# A nanobody against a glutathione binding-like protein

The target was a glutathione binding-like protein from Chamaesiphon sp. VAR_48_metabat_403, possibly a single domain of it.

Target sequence: KLGDDGTLQDGYDLDRWMAFLTGDVHPAFCPFFMTARYSTDSSELTKQSIKEASYKLIDRVYQHLDRHLEGKDYVVGNRRTIADAYAFAMIRWGNSLPTGLVNYPNLDRFYHHWREDEGVKRAMEQQQIH

Starting nanobody, numbered sequentially along the chain: QVQLVESGGGLVQAGGSLRLSCAASGSISRFAFMGWYRQAPGKERELVAAILIGIGGTYYADSVKGRFTISRDNAKNTVYLQMNSLKPEDTAVYYCAAYDHSSKRFYWGQGTQVTVSS

All the structures and binding effects here came from computation rather than measurement.

## The edge of CDR2

We begin with the step that put proline in place of Thr58, a CDR2 residue that only grazed the target's Ala123 and Gln126. The replacement was predicted to impair binding severely, and the nanobody could no longer be placed reliably. Proline restricts the backbone and lacks an amide hydrogen, so it may have distorted CDR2.

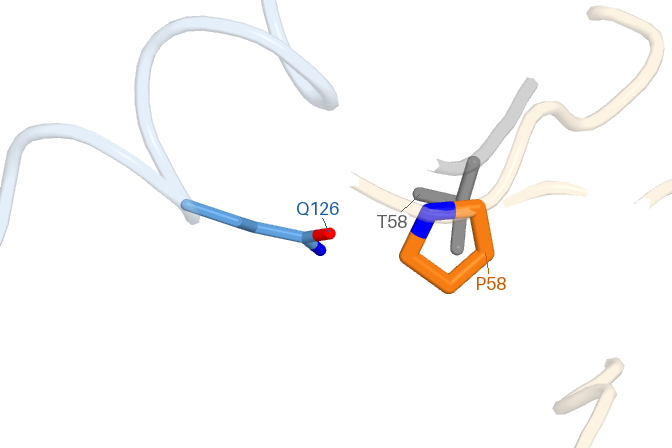
Proline (orange) in place of the binder's Thr58 (gray), with the target's Gln126 in blue. Throughout, dashed lines are the polar contacts of just the one model drawn; the text counts only contacts that most of the models share.

Next door came arginine in place of Gly57, which lightly touched the target's Gln127. Predicted binding was far weaker, again with no trustworthy arrangement of the complex. Perhaps there was no room for a long, charged side chain, or the loop needed glycine's flexibility.

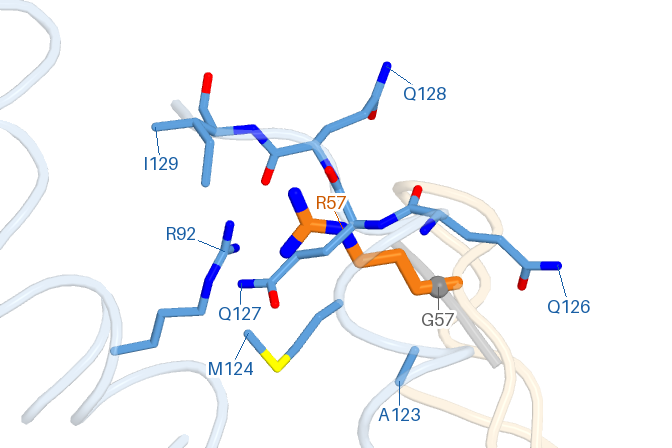
Arginine in place of Gly57, overlaid on the earlier design's pose near the target's Arg92 and Gln127.

## CDR3 and the helix around Met18

Now to CDR3, with methionine in place of Phe106, whose ring rested against the target's Leu14, Met18 and Ile82. This was computed to be unfavorable, so the starting design remained the baseline. Methionine merely brushed the target's Asp15, suggesting that a flexible chain settled poorly on this hydrophobic patch.

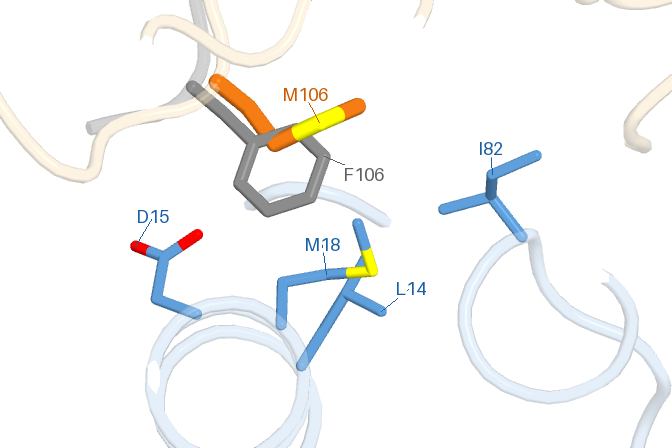
Methionine in place of Phe106, with the target's Leu14, Asp15, Met18 and Ile82.

The following step tried valine in place of Phe106, on that same patch. It was predicted to improve binding and became the baseline. Valine lay against the target's Leu14, and its backbone formed a hydrogen bond to Asp15. Elsewhere, the binder's Tyr37 gained a hydrogen bond to the backbone of the target's Ile82, and its Tyr59 met the target's Trp114. A compact, branched side chain may have let the whole nanobody seat better.

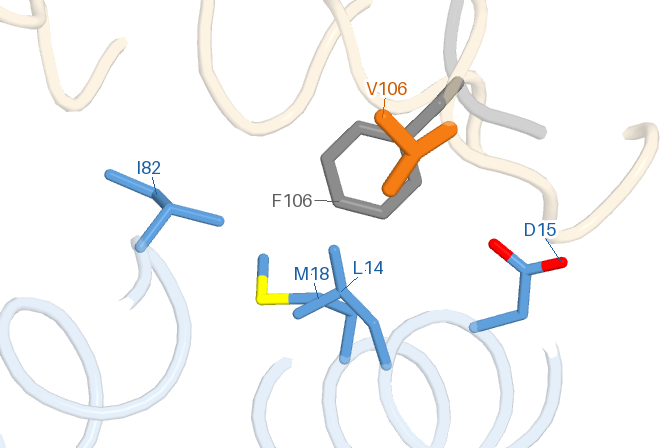
Valine in place of Phe106, with the target's Leu14, Asp15, Met18 and Ile82.

Then came phenylalanine in place of Tyr99, a CDR3 residue that leaned on the target's Met18 and hydrogen-bonded to the backbone of Ala19. The variant was predicted to bind more tightly and was carried forward. Without its hydroxyl, the ring contacted the target's Asp15, Met18 and Ala19. Broader contact with the helix was apparently worth more than the hydrogen bond.

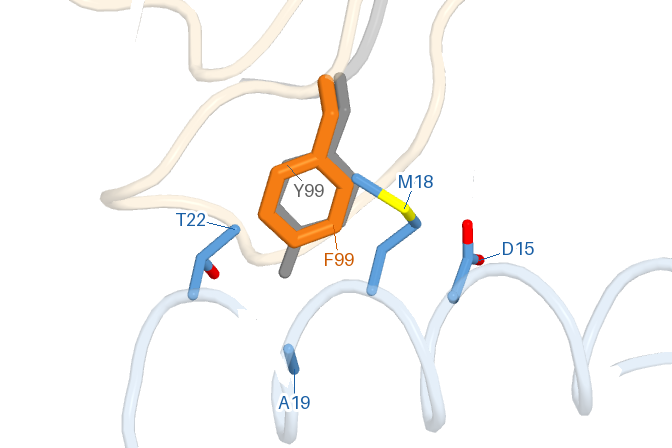
Phenylalanine in place of Tyr99, beside the target's Asp15, Met18, Ala19 and Thr22.

## CDR2 and the aromatic patch

Back in CDR2, consider alanine in place of Ile55, which nestled against the target's His26, Tyr86 and Trp93. The change was predicted to be strongly deleterious, and the binder's position became uncertain. A lone methyl group probably could not reach enough of those rings.

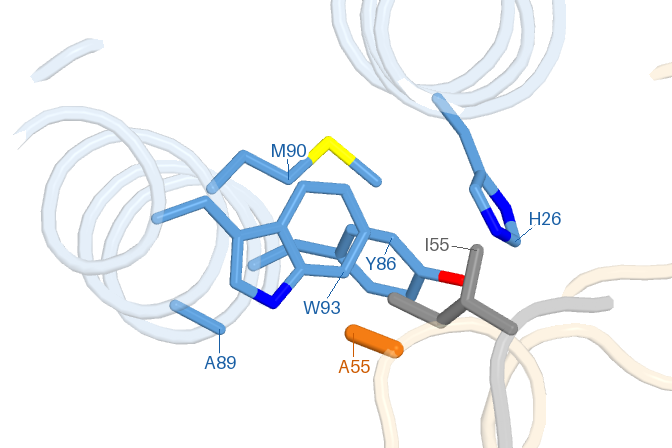
Alanine in place of Ile55, with the target's His26, Tyr86 and Trp93.

What about phenylalanine in place of Ile55, facing the same rings? This too was computed to be highly unfavorable, with no dependable model of the complex. Since both shrinking and enlarging the residue fared badly, the site seemed to select for size and shape as well as hydrophobicity.

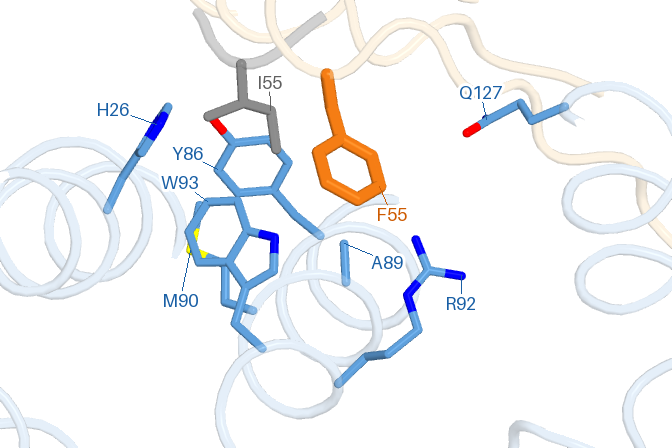
Phenylalanine in place of Ile55, among the target's His26, Tyr86, Met90 and Trp93.

## CDR3 beside Leu14

The next step put glutamine in place of Val106, which touched the target's Leu14 and made the backbone hydrogen bond to Asp15. Predicted binding was much weaker. The hydrogen bond survived, but the Leu14 contact disappeared, as did one between the binder's Arg105 and the target's Asp15. A polar amide probably suited this patch poorly and, like methionine, lacked valine's compact shape.

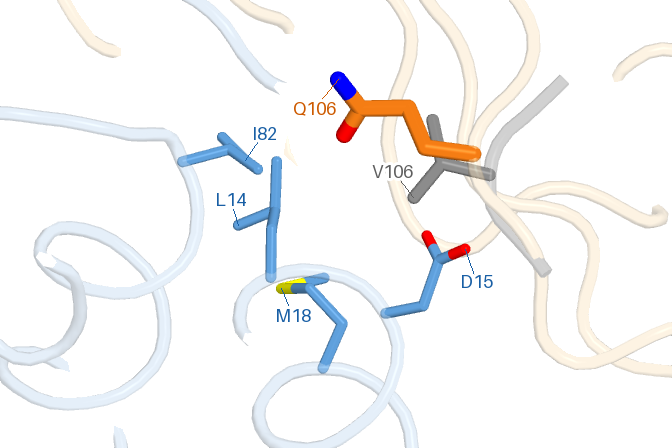
Glutamine in place of Val106, with the target's Leu14, Asp15, Met18 and Ile82.

## Around Thr22 and Tyr86

In CDR2 we come to isoleucine in place of Gly54, whose backbone hydrogen-bonded to the target's Tyr86. The replacement was predicted to impair binding. That bond was lost, and isoleucine only skimmed the target's Thr22, His26 and Tyr86, although the binder's His101 gained a hydrogen bond to Thr22. The added bulk may have shifted the loop while providing little useful contact.

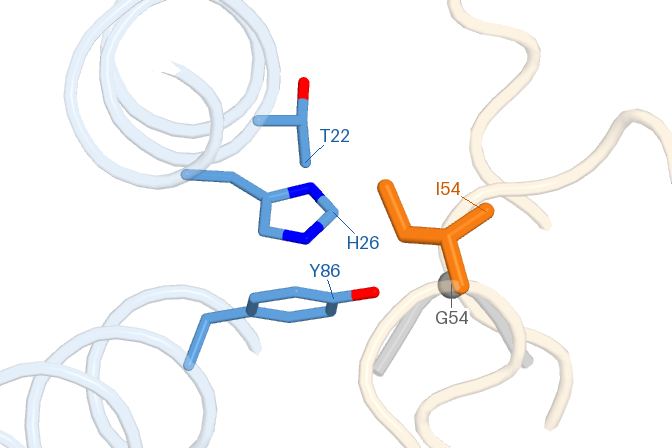
Isoleucine in place of Gly54, near the target's Thr22, His26 and Tyr86.

CDR1 received proline in place of Ala32, which sat against the target's Thr22 and made a backbone hydrogen bond to Tyr86. This variant was predicted to bind far more weakly. Yet proline kept both interactions and added packing against Tyr86, while the binder's His101 again hydrogen-bonded to Thr22. The contacts did not explain the result, though strain in the loop was one possibility.

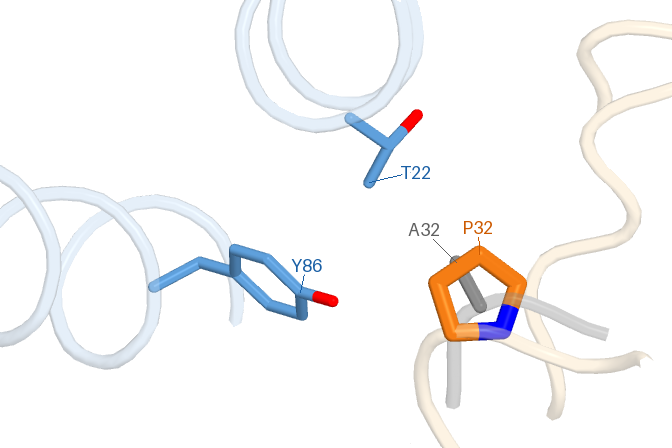
Proline in place of Ala32, with the target's Thr22 and Tyr86.

## The Met18 helix and the face around Ile82

Another step tested leucine in place of Phe99, the binder's ring lying over the target's Asp15, Met18 and Ala19. It was computed to be very unfavorable and left the binding geometry unresolved. Leucine is hydrophobic too, so the missing feature was likely the broad, flat ring.

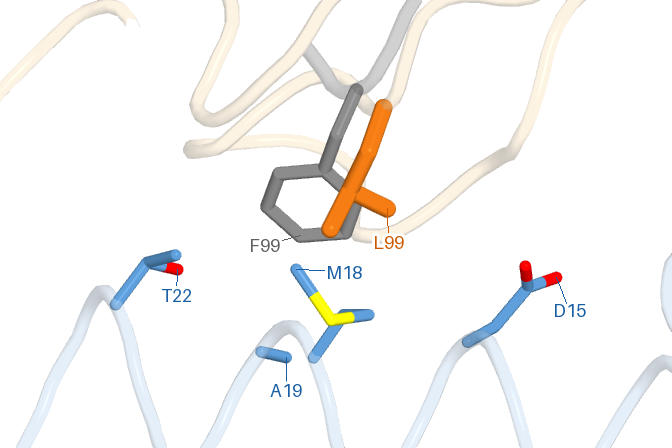
Leucine in place of Phe99, beside the target's Asp15, Met18, Ala19 and Thr22.

Returning to CDR1, we have serine in place of Ala32, the residue touching the target's Thr22 and bonded to Tyr86. The replacement was predicted to be deleterious, though less so than proline. Serine kept the backbone hydrogen bond but lost the Thr22 contact. The binder's His101 exchanged packing on Thr22 for a hydrogen bond, and its Arg105 lost contact with the target's Asp15. Alanine's plain methyl seemed a better fit here than a hydroxyl.

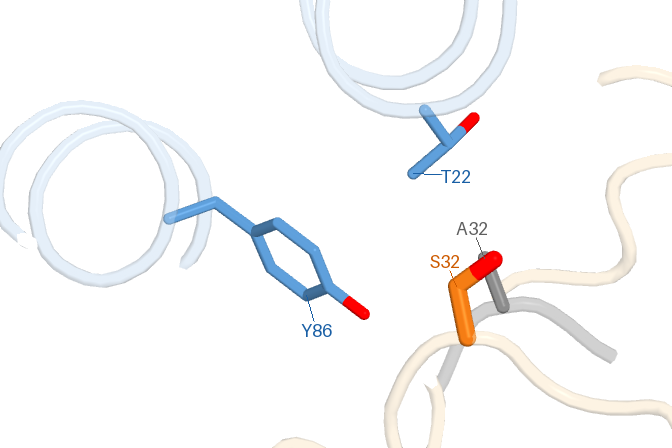
Serine in place of Ala32, with the target's Thr22 and Tyr86.

At the base of CDR2 came valine in place of Ala50, which made only glancing contact with the target's Ile82. Predicted binding was far weaker, and no convincing complex emerged. The extra methyl groups may have crowded Ile82 or the binder's own neighboring side chains.

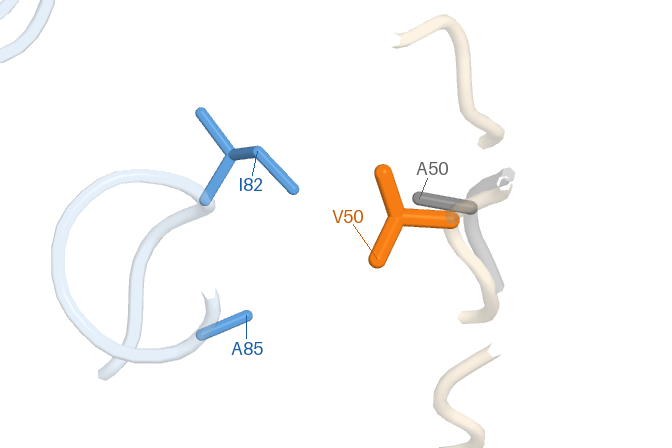
Valine in place of Ala50, overlaid on the earlier design's pose beside the target's Ile82 and Ala85.

Next was serine in place of Phe99, over the target's Asp15, Met18 and Ala19. This was predicted to impair binding greatly, and the nanobody again could not be positioned with confidence. A small polar residue presumably left that surface uncovered. Together with tyrosine, phenylalanine and leucine, it pointed to a need for an aromatic ring.

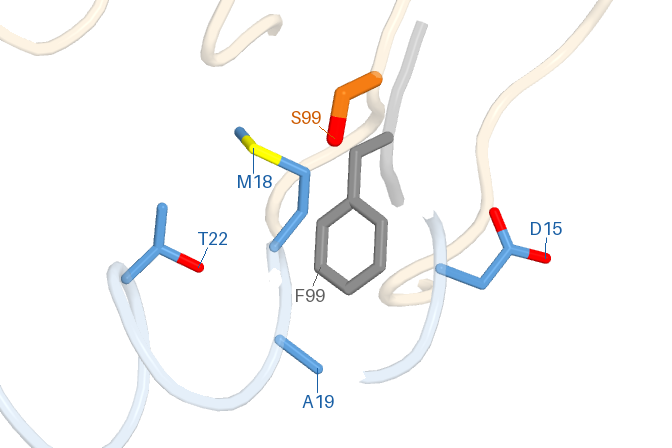
Serine in place of Phe99, beside the target's Asp15, Met18, Ala19 and Thr22.

Then consider isoleucine in place of Phe33, a CDR1 residue spanning the target's Met18 and Ile82. The replacement was predicted to be beneficial and joined Val106 and Phe99 in the baseline. Isoleucine kept both contacts and also reached the target's Tyr86. In the binder's framework, Tyr37 gained contacts with the target's Thr81 and Ile82, and Leu47 with Arg80. In exchange, the binder's Ala32 and Gly54 lost their backbone hydrogen bonds to Tyr86, and its Tyr59 left the target's Ala85. The smaller side chain perhaps allowed a closer fit that outweighed those losses.

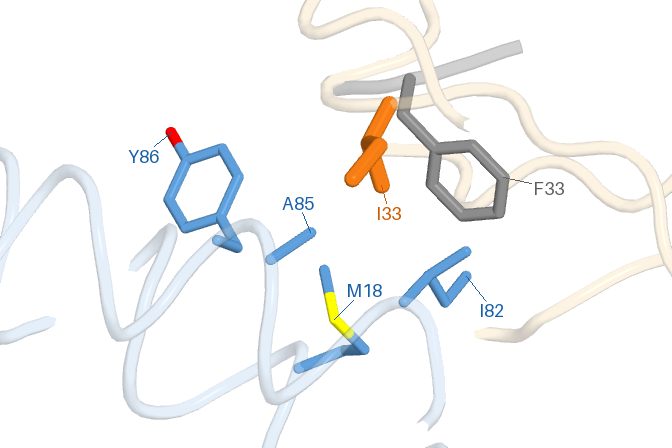
Isoleucine in place of Phe33, with the target's Met18, Ile82, Ala85 and Tyr86.

## CDR2 beside Trp93

A further step put valine in place of Ile55, which now rested on the target's Tyr86 and Trp93. It was predicted to be neutral, so the baseline kept isoleucine. Valine held both contacts and added the target's Met90. Unlike alanine or phenylalanine, it shares isoleucine's branching and is close in size, which probably preserved the fit.

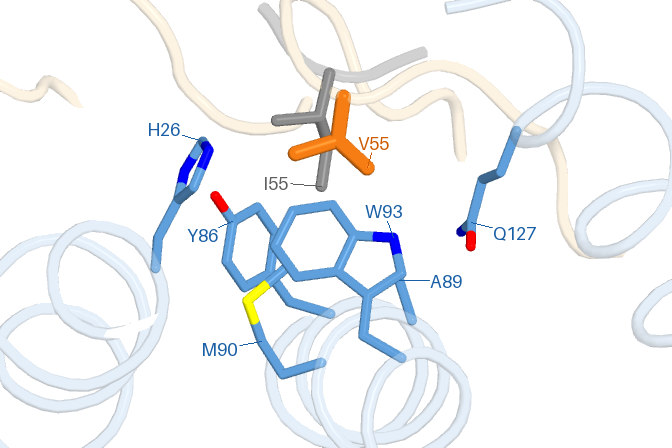
Valine in place of Ile55, with the target's Tyr86, Met90 and Trp93.

## What the target wants

The best design carried isoleucine in place of Phe33, phenylalanine in place of Tyr99 and valine in place of Phe106. It was predicted to bind far more tightly than the starting nanobody, with a confidently modelled interface.

Final sequence: QVQLVESGGGLVQAGGSLRLSCAASGSISRFAIMGWYRQAPGKERELVAAILIGIGGTYYADSVKGRFTISRDNAKNTVYLQMNSLKPEDTAVYYCAAFDHSSKRVYWGQGTQVTVSS

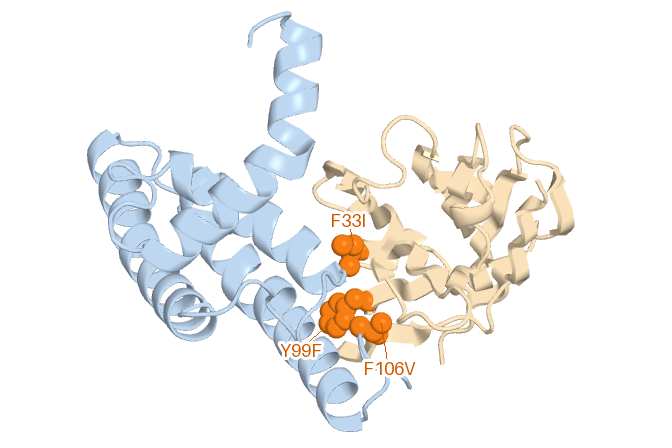
The final complex, with the target in pale blue, the binder in pale orange and the replaced side chains as orange spheres.

The predictions favored well-fitted hydrophobic side chains on the target's helices. The binder did best with valine at 106 against the target's Leu14 and Ile82, and isoleucine at 33 against Met18, Ile82 and Tyr86. Its position 99 called for an aromatic ring, preferably phenylalanine, over Met18, Ala19 and Thr22. Its position 55 suited isoleucine or valine against Tyr86 and Trp93.

The binder's Tyr37, Leu47 and Tyr59 extended the modelled interface along the target's Arg80 to Ile82, and its Glu44 formed a salt bridge with the target's Arg79, but none of these was varied.

The predictions also favored keeping the binder's Ala32, Ala50, Gly54 and Gly57 small. They argued against proline at 32 or 58, serine at 32, long flexible chains at 106, leucine or serine at 99, and a much smaller or larger residue at 55. Throughout, side-chain fit seemed a better guide to predicted binding than any single hydrogen bond.